Scientist: The target is a MoaD family protein from Geoglobus: MVVIELFATLRERYGKRAEVDARTLEEAVRKACEVFGEEFYREVYEEDGTLRDDRIILINGRNVKDMEKIPELREGDRIAIFPPIAGG

The starting binder is a nanobody, numbered sequentially along its chain: QVKLEESGGGLVQAGRSLRLSCAASEHSENLYLMGWFRQAPGKERESVAVILLLDGSTSYADSVKGRFTISRDNAKKTLYLQMNSLKPEDTAVYYCAAITKRRLKSWSWGQGTQVTVSS

The two are predicted to dock like this:
Amino acid sequence: MVVIELFATLRERYGKRAEVDARTLEEAVRKACEVFGEEFYREVYEEDGTLRDDRIILINGRNVKDMEKIPELREGDRIAIFPPIAGG
Amino acid sequence: QVKLEESGGGLVQAGRSLRLSCAASEHSENLYLMGWFRQAPGKERESVAVILLLDGSTSYADSVKGRFTISRDNAKKTLYLQMNSLKPEDTAVYYCAAITKRRLKSWSWGQGTQVTVSS
């Protein structure tokens, strides 16, 4: 199982966490929509299927934007998703 | 760039407690997310705990949940990690880390503080 945790306004809108059985980040997010609701998908992905650039997404604390390739998820992995910062 | 200085590490017997501190300076008013990471010999650096400064919400690694508490003194801009019921497997270099509002994509790291838990 992989844990997805949401923070701040995402937590308020969708919920605190979901546990899913997934091997990729996208699979985890799609399965999490069964817990958080279908509209959750667009909090993470653009309409064209690419990751949104204005979110912080951590896998076991590592920022996915610092990775050349997002690795396959392992049992017990933790995904933390934070909302965008309004303004500068 | 934010500067992070860890302190409070040392040698401690299993079952005992330690509190780590991390002082944030230079650009510390732009802090968004802070956390503690650790790296044991021969292992990859792993997240221990993170705290979102906007609302104080936290997340913990399963291996430390219930034993470790992350907290922050906003007035002093100091991050803490209270480590209770320490085990030999907690032995590692512990790093303070932060993401600032101006660098949302990358962690800034402290130099690390050694924690050694003896049986």
């Amino acid at each position: 199982m992989v844990v997805i945790e949401l923070f701040a306004t995402l937590r308020e809108r969708y919920g605190k966490r979901a546990e899913v059985d997934a091997r990729t980040l996208e699979e985890a997010v799609r399965k999490a929509c069964e817990v958080f609701g279908e509209e959750f998908y667009r909090e993470v992905y653009e309409e064209d299927g690419t990751l949104r650039d204005d979110r912080i997404i951590l896998i076991n604390g590592r920022n996915v934007k610092d990775m050349e390739k997002i690795p396959e998820l392992r049992e017990g992995d933790r995904i933390a998703i934070f909302p965008p910062i309004a303004g500068g | 760039q934010v500067k992070l200085e860890e302190s409070g590490g040392g040698l401690v017997q299993a079952g005992r407690s330690l509190r780590l501190s991390c002082a944030a300076s230079e650009h510390s008013e732009n802090l968004y997310l802070m956390g503690w990471f650790r790296q044991a010999p021969g292992k990859e650096r792993e997240s221990v705990a993170v705290i979102l400064l906007l609302d104080g919400s936290t997340s913990y690694a399963d291996s430390v949940k219930g034993r470790f508490t992350i907290s922050r003194d906003n007035a002093k801009k100091t991050l803490y990690l209270q480590m209770n019921s320490l085990k030999p497997e907690d032995t590692a270099v512990y790093y303070c880390a932060a993401i600032t509002k101006r660098r949302l994509k990358s962690w800034s790291w402290g130099q690390g503080t050694q924690v050694t838990v003896s049986s």

All structures and binding effects here come from computational prediction, not from laboratory measurement.

Real talk, is Leu33Met + Trp107Leu bad news for binding?

Colleague: Yes, predicted binding suffers. In the parent sequence, Leu33 in CDR1 rests against the target's Phe82, while Trp107 in CDR3 touches target Leu58 and hydrogen-bonds to the Gly61 backbone. A leucine side chain cannot make that bond, but the variant has no reliable placement, and either mutation could be responsible.

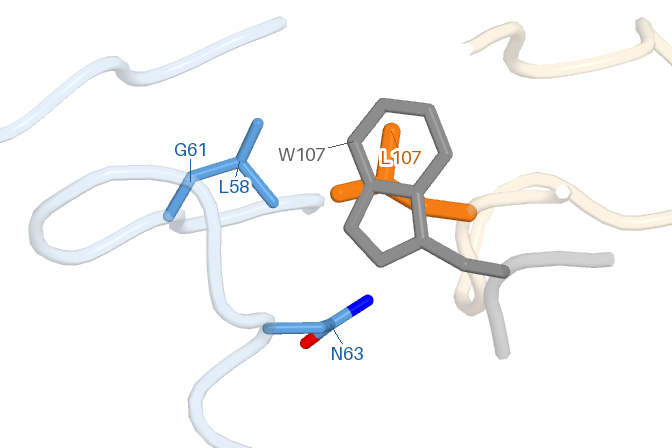
Trp107Leu, with the old side chain gray, the new one orange, and target Leu58, Gly61 and Asn63 blue. Dashes in these pictures mark polar contacts in a single prediction; some don't hold up in repeat predictions, and the text doesn't count them.

Scientist: I'd welcome your opinion on whether Ser106Gly pushes affinity up or down.

Colleague: Neither direction, the prediction suggests. Ser106 in CDR3 hydrogen-bonds to target Asp66, and glycine bonds to the same residue through its backbone, which may compensate. Elsewhere, binder Lys105 loses its backbone bond to target Asn63, while binder Ser47 gains contact with target Gly61. The parent sequence stays.

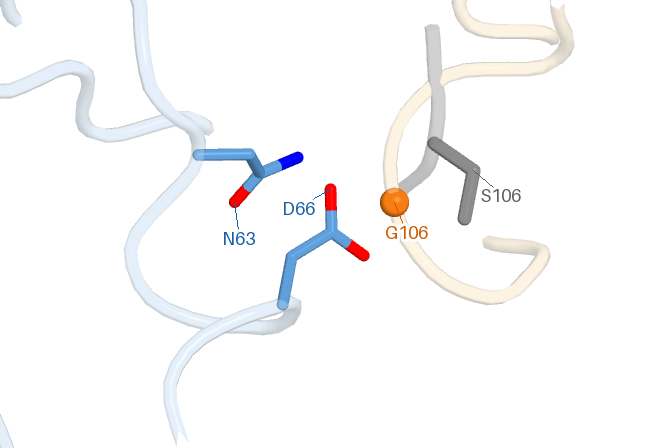
Ser106Gly beside target Asn63 and Asp66.

Scientist: Would Leu33Met + Asp55Ser likely compromise the binder's hold on the target?

Colleague: Yes, the modelled hold weakens. Binder Leu33 meets target Phe82, and Asp55 in CDR2 lies against target Ala8; where their replacements sit is uncertain. Both trials with Leu33Met lose ground, so flexible methionine may suit that ring less than branched leucine, though it never appears alone.

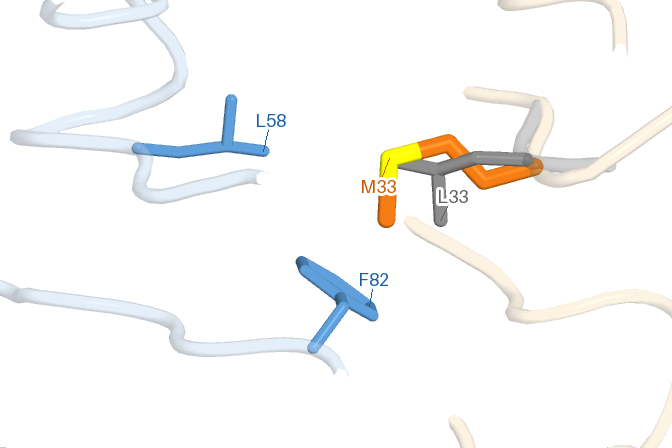
Leu33Met near target Leu58 and Phe82.

Scientist: Is Thr58Tyr + Ser59Lys bad news for binding?

Colleague: Yes, computed binding suffers, and no dependable pose emerges. In CDR2, Thr58 only grazes the target, but Ser59 hydrogen-bonds to target Glu5 and Arg78 and touches Phe7. Lysine might bring positive charge too near that arginine, or the bulky tyrosine might fit poorly.

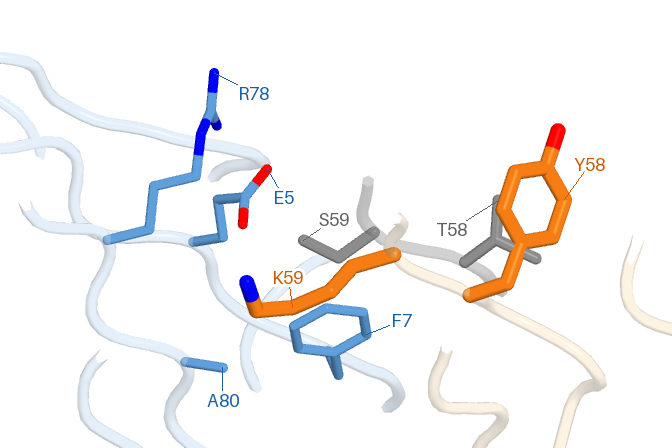
Thr58Tyr + Ser59Lys with target Glu5, Phe7, Arg78 and Ala80.

Scientist: Does Asp55Ala + Ser106Phe push affinity up or down?

Colleague: Down, by prediction. The original residues touch target Ala8 and hydrogen-bond to target Asp66, respectively. Phenylalanine would put a large nonpolar ring beside that carboxylate, a plausible cost, but the new contacts are unresolved and Asp55Ala may contribute.

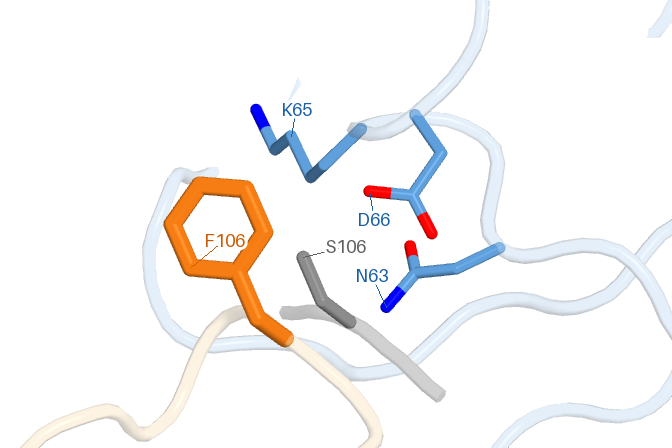
Ser106Phe beside target Asn63, Lys65 and Asp66.

Scientist: Would Ile99Leu + Trp107Leu likely loosen the hold?

Colleague: Yes, a looser hold is expected, with no clear binding arrangement. Ile99 in CDR3 sits against target Ile56, and binder Trp107 against target Leu58, so two hydrophobic contacts are altered together. Trp107Leu again accompanies a loss, hinting that the indole's size or hydrogen bond matters.

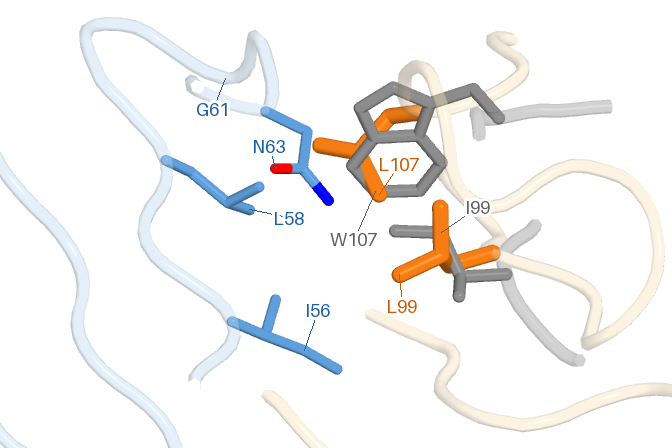
Ile99Leu + Trp107Leu with target Ile56, Leu58, Gly61 and Asn63.

Scientist: Frankly, is Ile99Leu + Lys105Ser bad news?

Colleague: No, it's neutral news for predicted binding. Binder Leu99 only skims target Ile56. In CDR3, Ser105 keeps just a faint touch where lysine had a backbone bond to target Asn63 and contact with target Lys65. Those interactions seem dispensable here, which points toward Trp107Leu as the previous trial's problem. Neither mutation is kept.

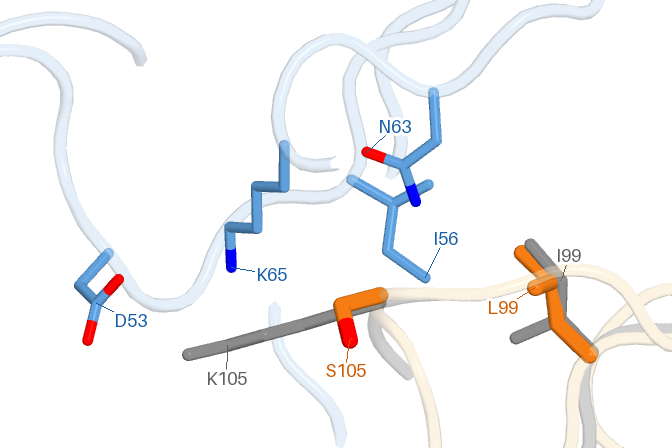
Ile99Leu + Lys105Ser with target Asp53, Ile56, Asn63 and Lys65.

Scientist: Which way would you say Leu52Ile + Ser106Thr moves affinity?

Colleague: Down, in the model. Leu52 in CDR2 leans on target Phe82, and binder Ser106 bonds to target Asp66. Both replacements keep the general chemistry but branch next to the backbone, which could disturb a close fit. Without a trustworthy pose, that remains a guess.

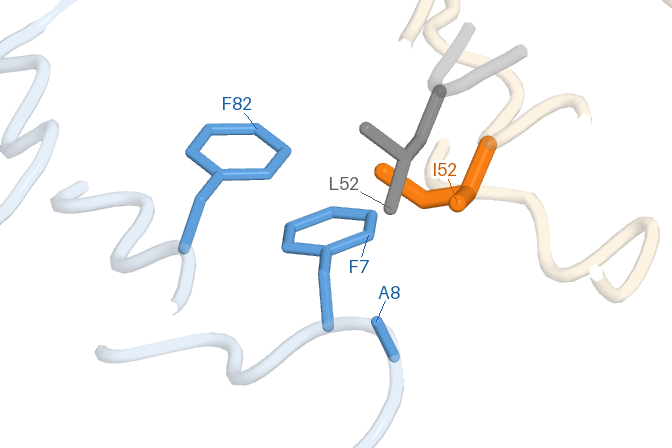
Leu52Ile near target Phe7, Ala8 and Phe82.

Scientist: Would Ser57Gly + Leu104Thr likely compromise the hold?

Colleague: Unlikely; the hold is predicted to tighten, and both mutations enter the parent sequence. In CDR2, Ser57 rests on target Phe7, which glycine hardly reaches. In CDR3, Leu104 contacts target Ile56 and Ile85, whereas threonine has no consistent partner. These reduced contacts don't explain the gain, and neither mutation can be credited alone.

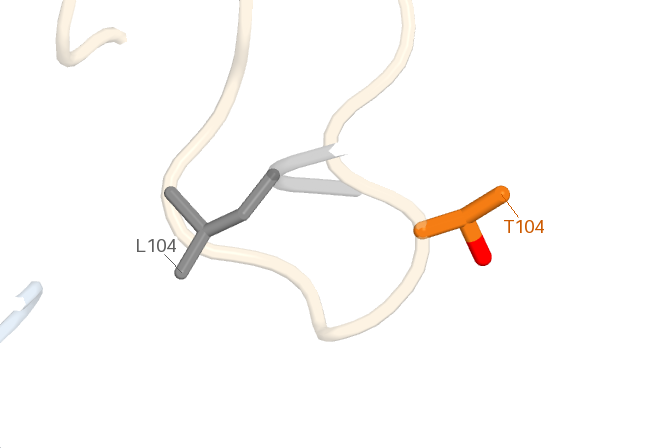
Leu104Thr, with no target residue near enough to be drawn.

Scientist: Real talk, is Tyr32Leu + Leu52Ile bad news?

Colleague: Yes, predicted binding suffers badly, leaving no credible placement. Tyr32 in CDR1 lies against target Ile56 and Ile85 and hydrogen-bonds to the Pro83 backbone. Leucine remains hydrophobic but lacks both ring and hydroxyl. Leu52Ile, facing target Phe82, also features in an earlier loss, so both are suspects.

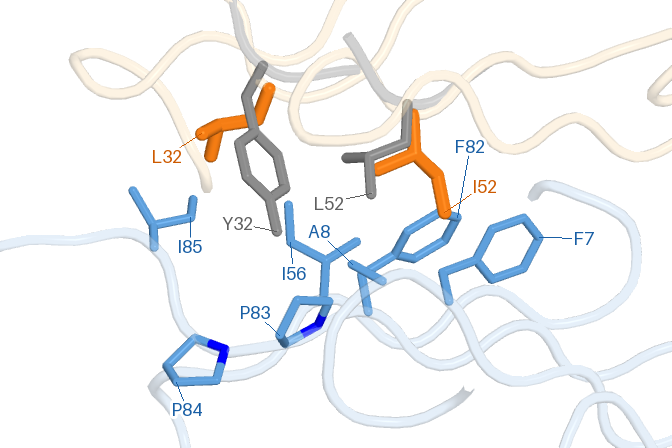
Tyr32Leu + Leu52Ile with target Phe7, Ile56, Phe82, Pro83 and Ile85.

Scientist: I'd welcome your view on whether Tyr32Gln + Gly57Tyr raises or lowers affinity.

Colleague: It sharply lowers computed affinity. Glutamine offers a polar amide to the target isoleucines that Tyr32 covers, while tyrosine adds bulk where binder Gly57 just brushes target Phe7. Either could hurt, and the variant's contacts can't be assigned.

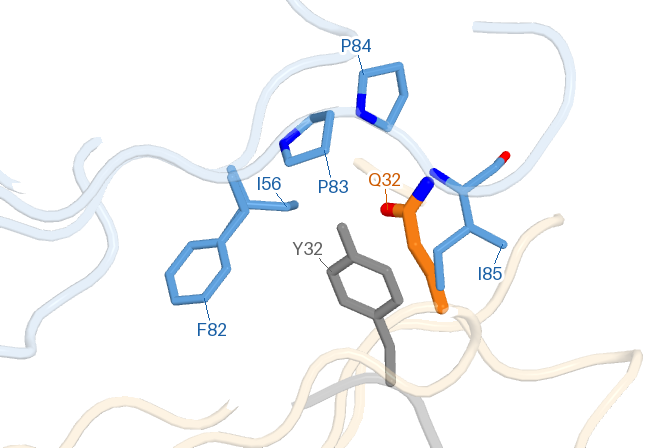
Tyr32Gln near target Ile56, Phe82, Pro83 and Ile85.

Scientist: Would Tyr32Trp + Leu33Tyr likely weaken the grip?

Colleague: Yes, the modelled grip weakens greatly. These neighboring CDR1 residues cover the target's Ile56, Ile85 and Phe82. Enlarging both may overcrowd that hydrophobic patch, although there is no convincing pose to confirm a clash.

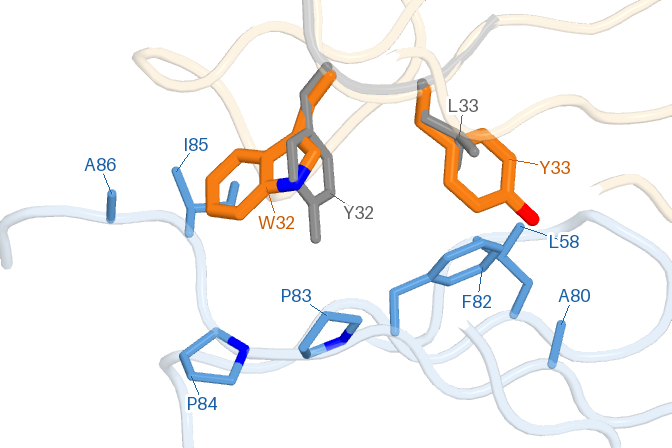
Tyr32Trp + Leu33Tyr with target Leu58, Phe82, Pro83 and Ile85.

Scientist: Does Asn30Asp + Ile99Met spell bad news for binding?

Colleague: No, good news: predicted binding rises, and both are carried forward. Position 30 in CDR1 has no stable target contact before or after. Binder Met99 gives up packing against target Ile56 and only brushes Leu58 and Asn63.

Around them, binder Leu52 gains target Phe7, and binder Thr104 now touches target Ile56 and makes a backbone bond to Asn63. The binder also loses the hydrogen bonds from Lys105 and Ser106, and Trp107's contact with target Leu58. The benefit may come from this resettling, with neither mutation isolated.

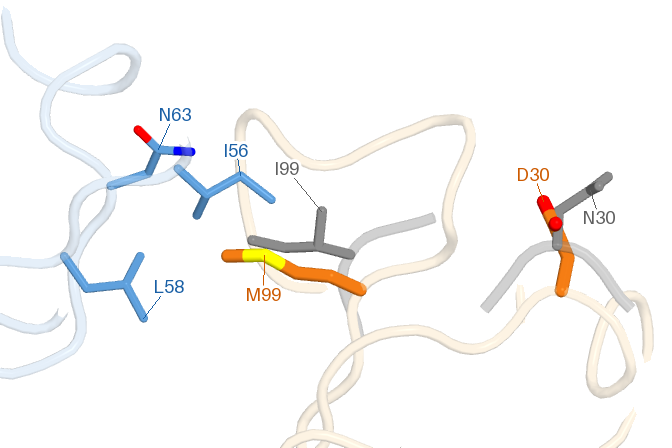
Asn30Asp + Ile99Met with target Ile56, Leu58 and Asn63.

Scientist: In your opinion, does Ser59Arg push affinity up or down?

Colleague: Far down, by prediction, with no settled pose. Binder Ser59 bonds to both target Glu5 and Arg78. Arginine could pair with the glutamate, but its length and positive charge probably sit poorly beside the target's arginine. That also fits the earlier loss involving lysine here.

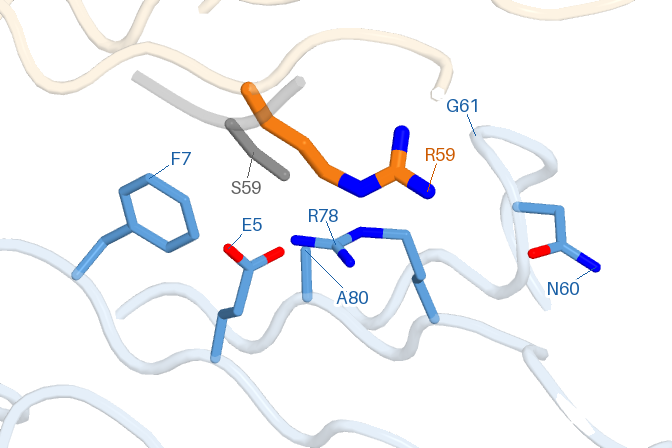
Ser59Arg near target Glu5, Phe7, Arg78 and Ala80.

Scientist: Would Gly57Lys + Met99Ala likely compromise the hold?

Colleague: Yes, severely, according to the model. Binder Gly57 only skims target Phe7 and Arg11, and binder Met99 makes similarly light contact, so the old contacts explain little and the new ones are unclear. Lysine might be repelled by target Arg11, or alanine might leave CDR3 poorly supported.

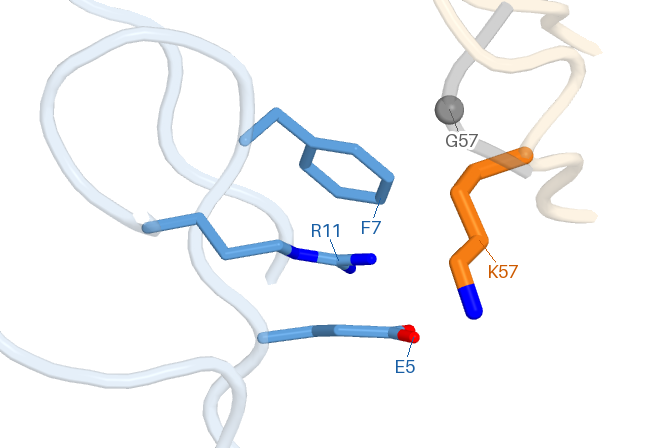
Gly57Lys beside target Glu5, Phe7 and Arg11.

Scientist: Straight answer, is Leu52Arg + Ser106Arg bad news?

Colleague: Yes, expected binding drops steeply, and the binder can't be placed with confidence. Its Leu52 now nestles against target Phe7 and Phe82, a nonpolar setting where burying a charge is probably costly. Binder Ser106 touches target Asp66, but any attraction arginine might offer there doesn't rescue the pair.

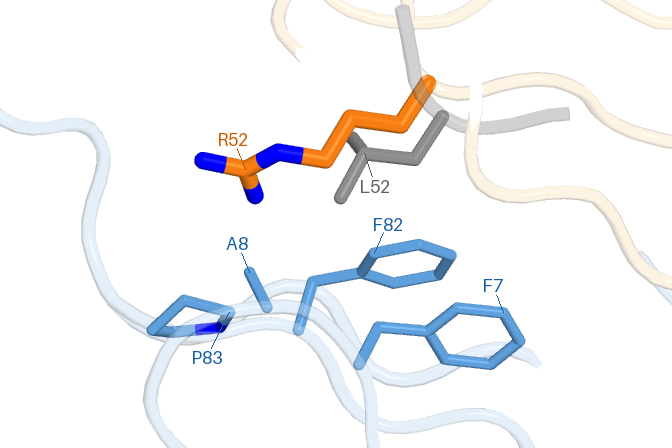
Leu52Arg near target Phe7, Ala8, Phe82 and Pro83.

Scientist: I'd welcome your opinion on whether Ser59Gln pushes affinity up or down.

Colleague: Up, by a large predicted margin, so it joins the parent sequence. Like serine, glutamine hydrogen-bonds to target Glu5. It also lies along Glu5 and Arg78 and bonds to the backbone of Ile79 in a target strand. Binder positions 59 and 60 lose their bonds to target Arg78, but framework Ser47 takes over, and binder Lys105 regains its backbone bond to target Asn63.

This mutation stands alone, so it earns the credit. Glutamine plausibly supplies reach that serine lacks, without the positive charge of lysine or arginine.

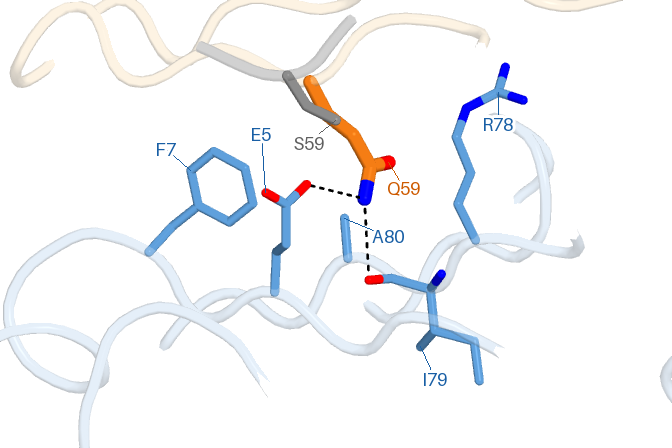
Ser59Gln with target Glu5, Phe7, Arg78, Ile79 and Ala80.

Scientist: Would Tyr32Lys likely compromise the hold?

Colleague: Yes, the computed hold weakens, so tyrosine stays. Binder Tyr32 spans target Ile56 and Ile85, while lysine keeps only Ile85. Binder Met99 and Thr104 pick up contacts with those isoleucines, and Ser106 loses touch with target Asp66. A slender, charged side chain seems a poor substitute for a broad ring on this patch.

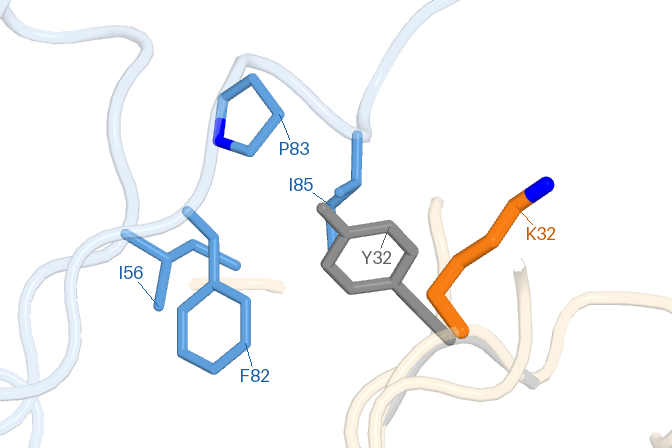
Tyr32Lys near target Ile56, Phe82, Pro83 and Ile85.

Scientist: Which design comes out best overall?

Colleague: The one carrying Asn30Asp + Ser57Gly + Ser59Gln + Ile99Met + Leu104Thr. It has a confidently modelled interface and is predicted to bind far better than the start: QVKLEESGGGLVQAGRSLRLSCAASEHSEDLYLMGWFRQAPGKERESVAVILLLDGGTQYADSVKGRFTISRDNAKKTLYLQMNSLKPEDTAVYYCAAMTKRRTKSWSWGQGTQVTVSS

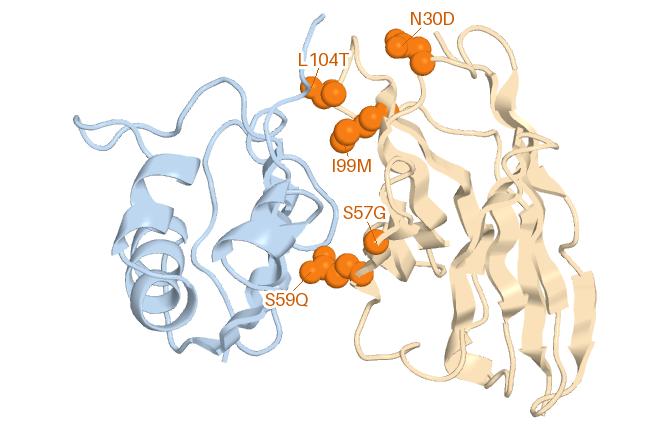
The whole final complex, with the target pale blue, the binder pale orange, and side chains that differ from the start as orange spheres.

Scientist: So what does this target want from a binder?

Colleague: The predictions favor well-fitted hydrophobic cover beside a polar network. Binder Tyr32 supplies a ring over target Ile56 and Ile85, while binder Leu33 and Leu52 meet target Phe82, with Leu52 also reaching Phe7. Framework Phe37 rests on target Gly61, whose backbone hydrogen-bonds to binder Trp107.

The clearest preference is for a neutral amide at binder position 59, where glutamine links target Glu5 to the Ile79 backbone while binder Ser47 engages target Arg78. In CDR3, positions 104 and 105 bond to target Asn63 through their backbones, and a small residue at 106 appears to suit target Asp66. Binder Gly57 with Thr104, and Asp30 with Met99, are supported only as pairs.

The predictions argue against arginine at binder position 59 and lysine at 32. More tentatively, since the evidence comes from paired mutations, they discourage replacing Trp107, reshaping the leucines at 33 and 52, or adding bulk at 57 and 106.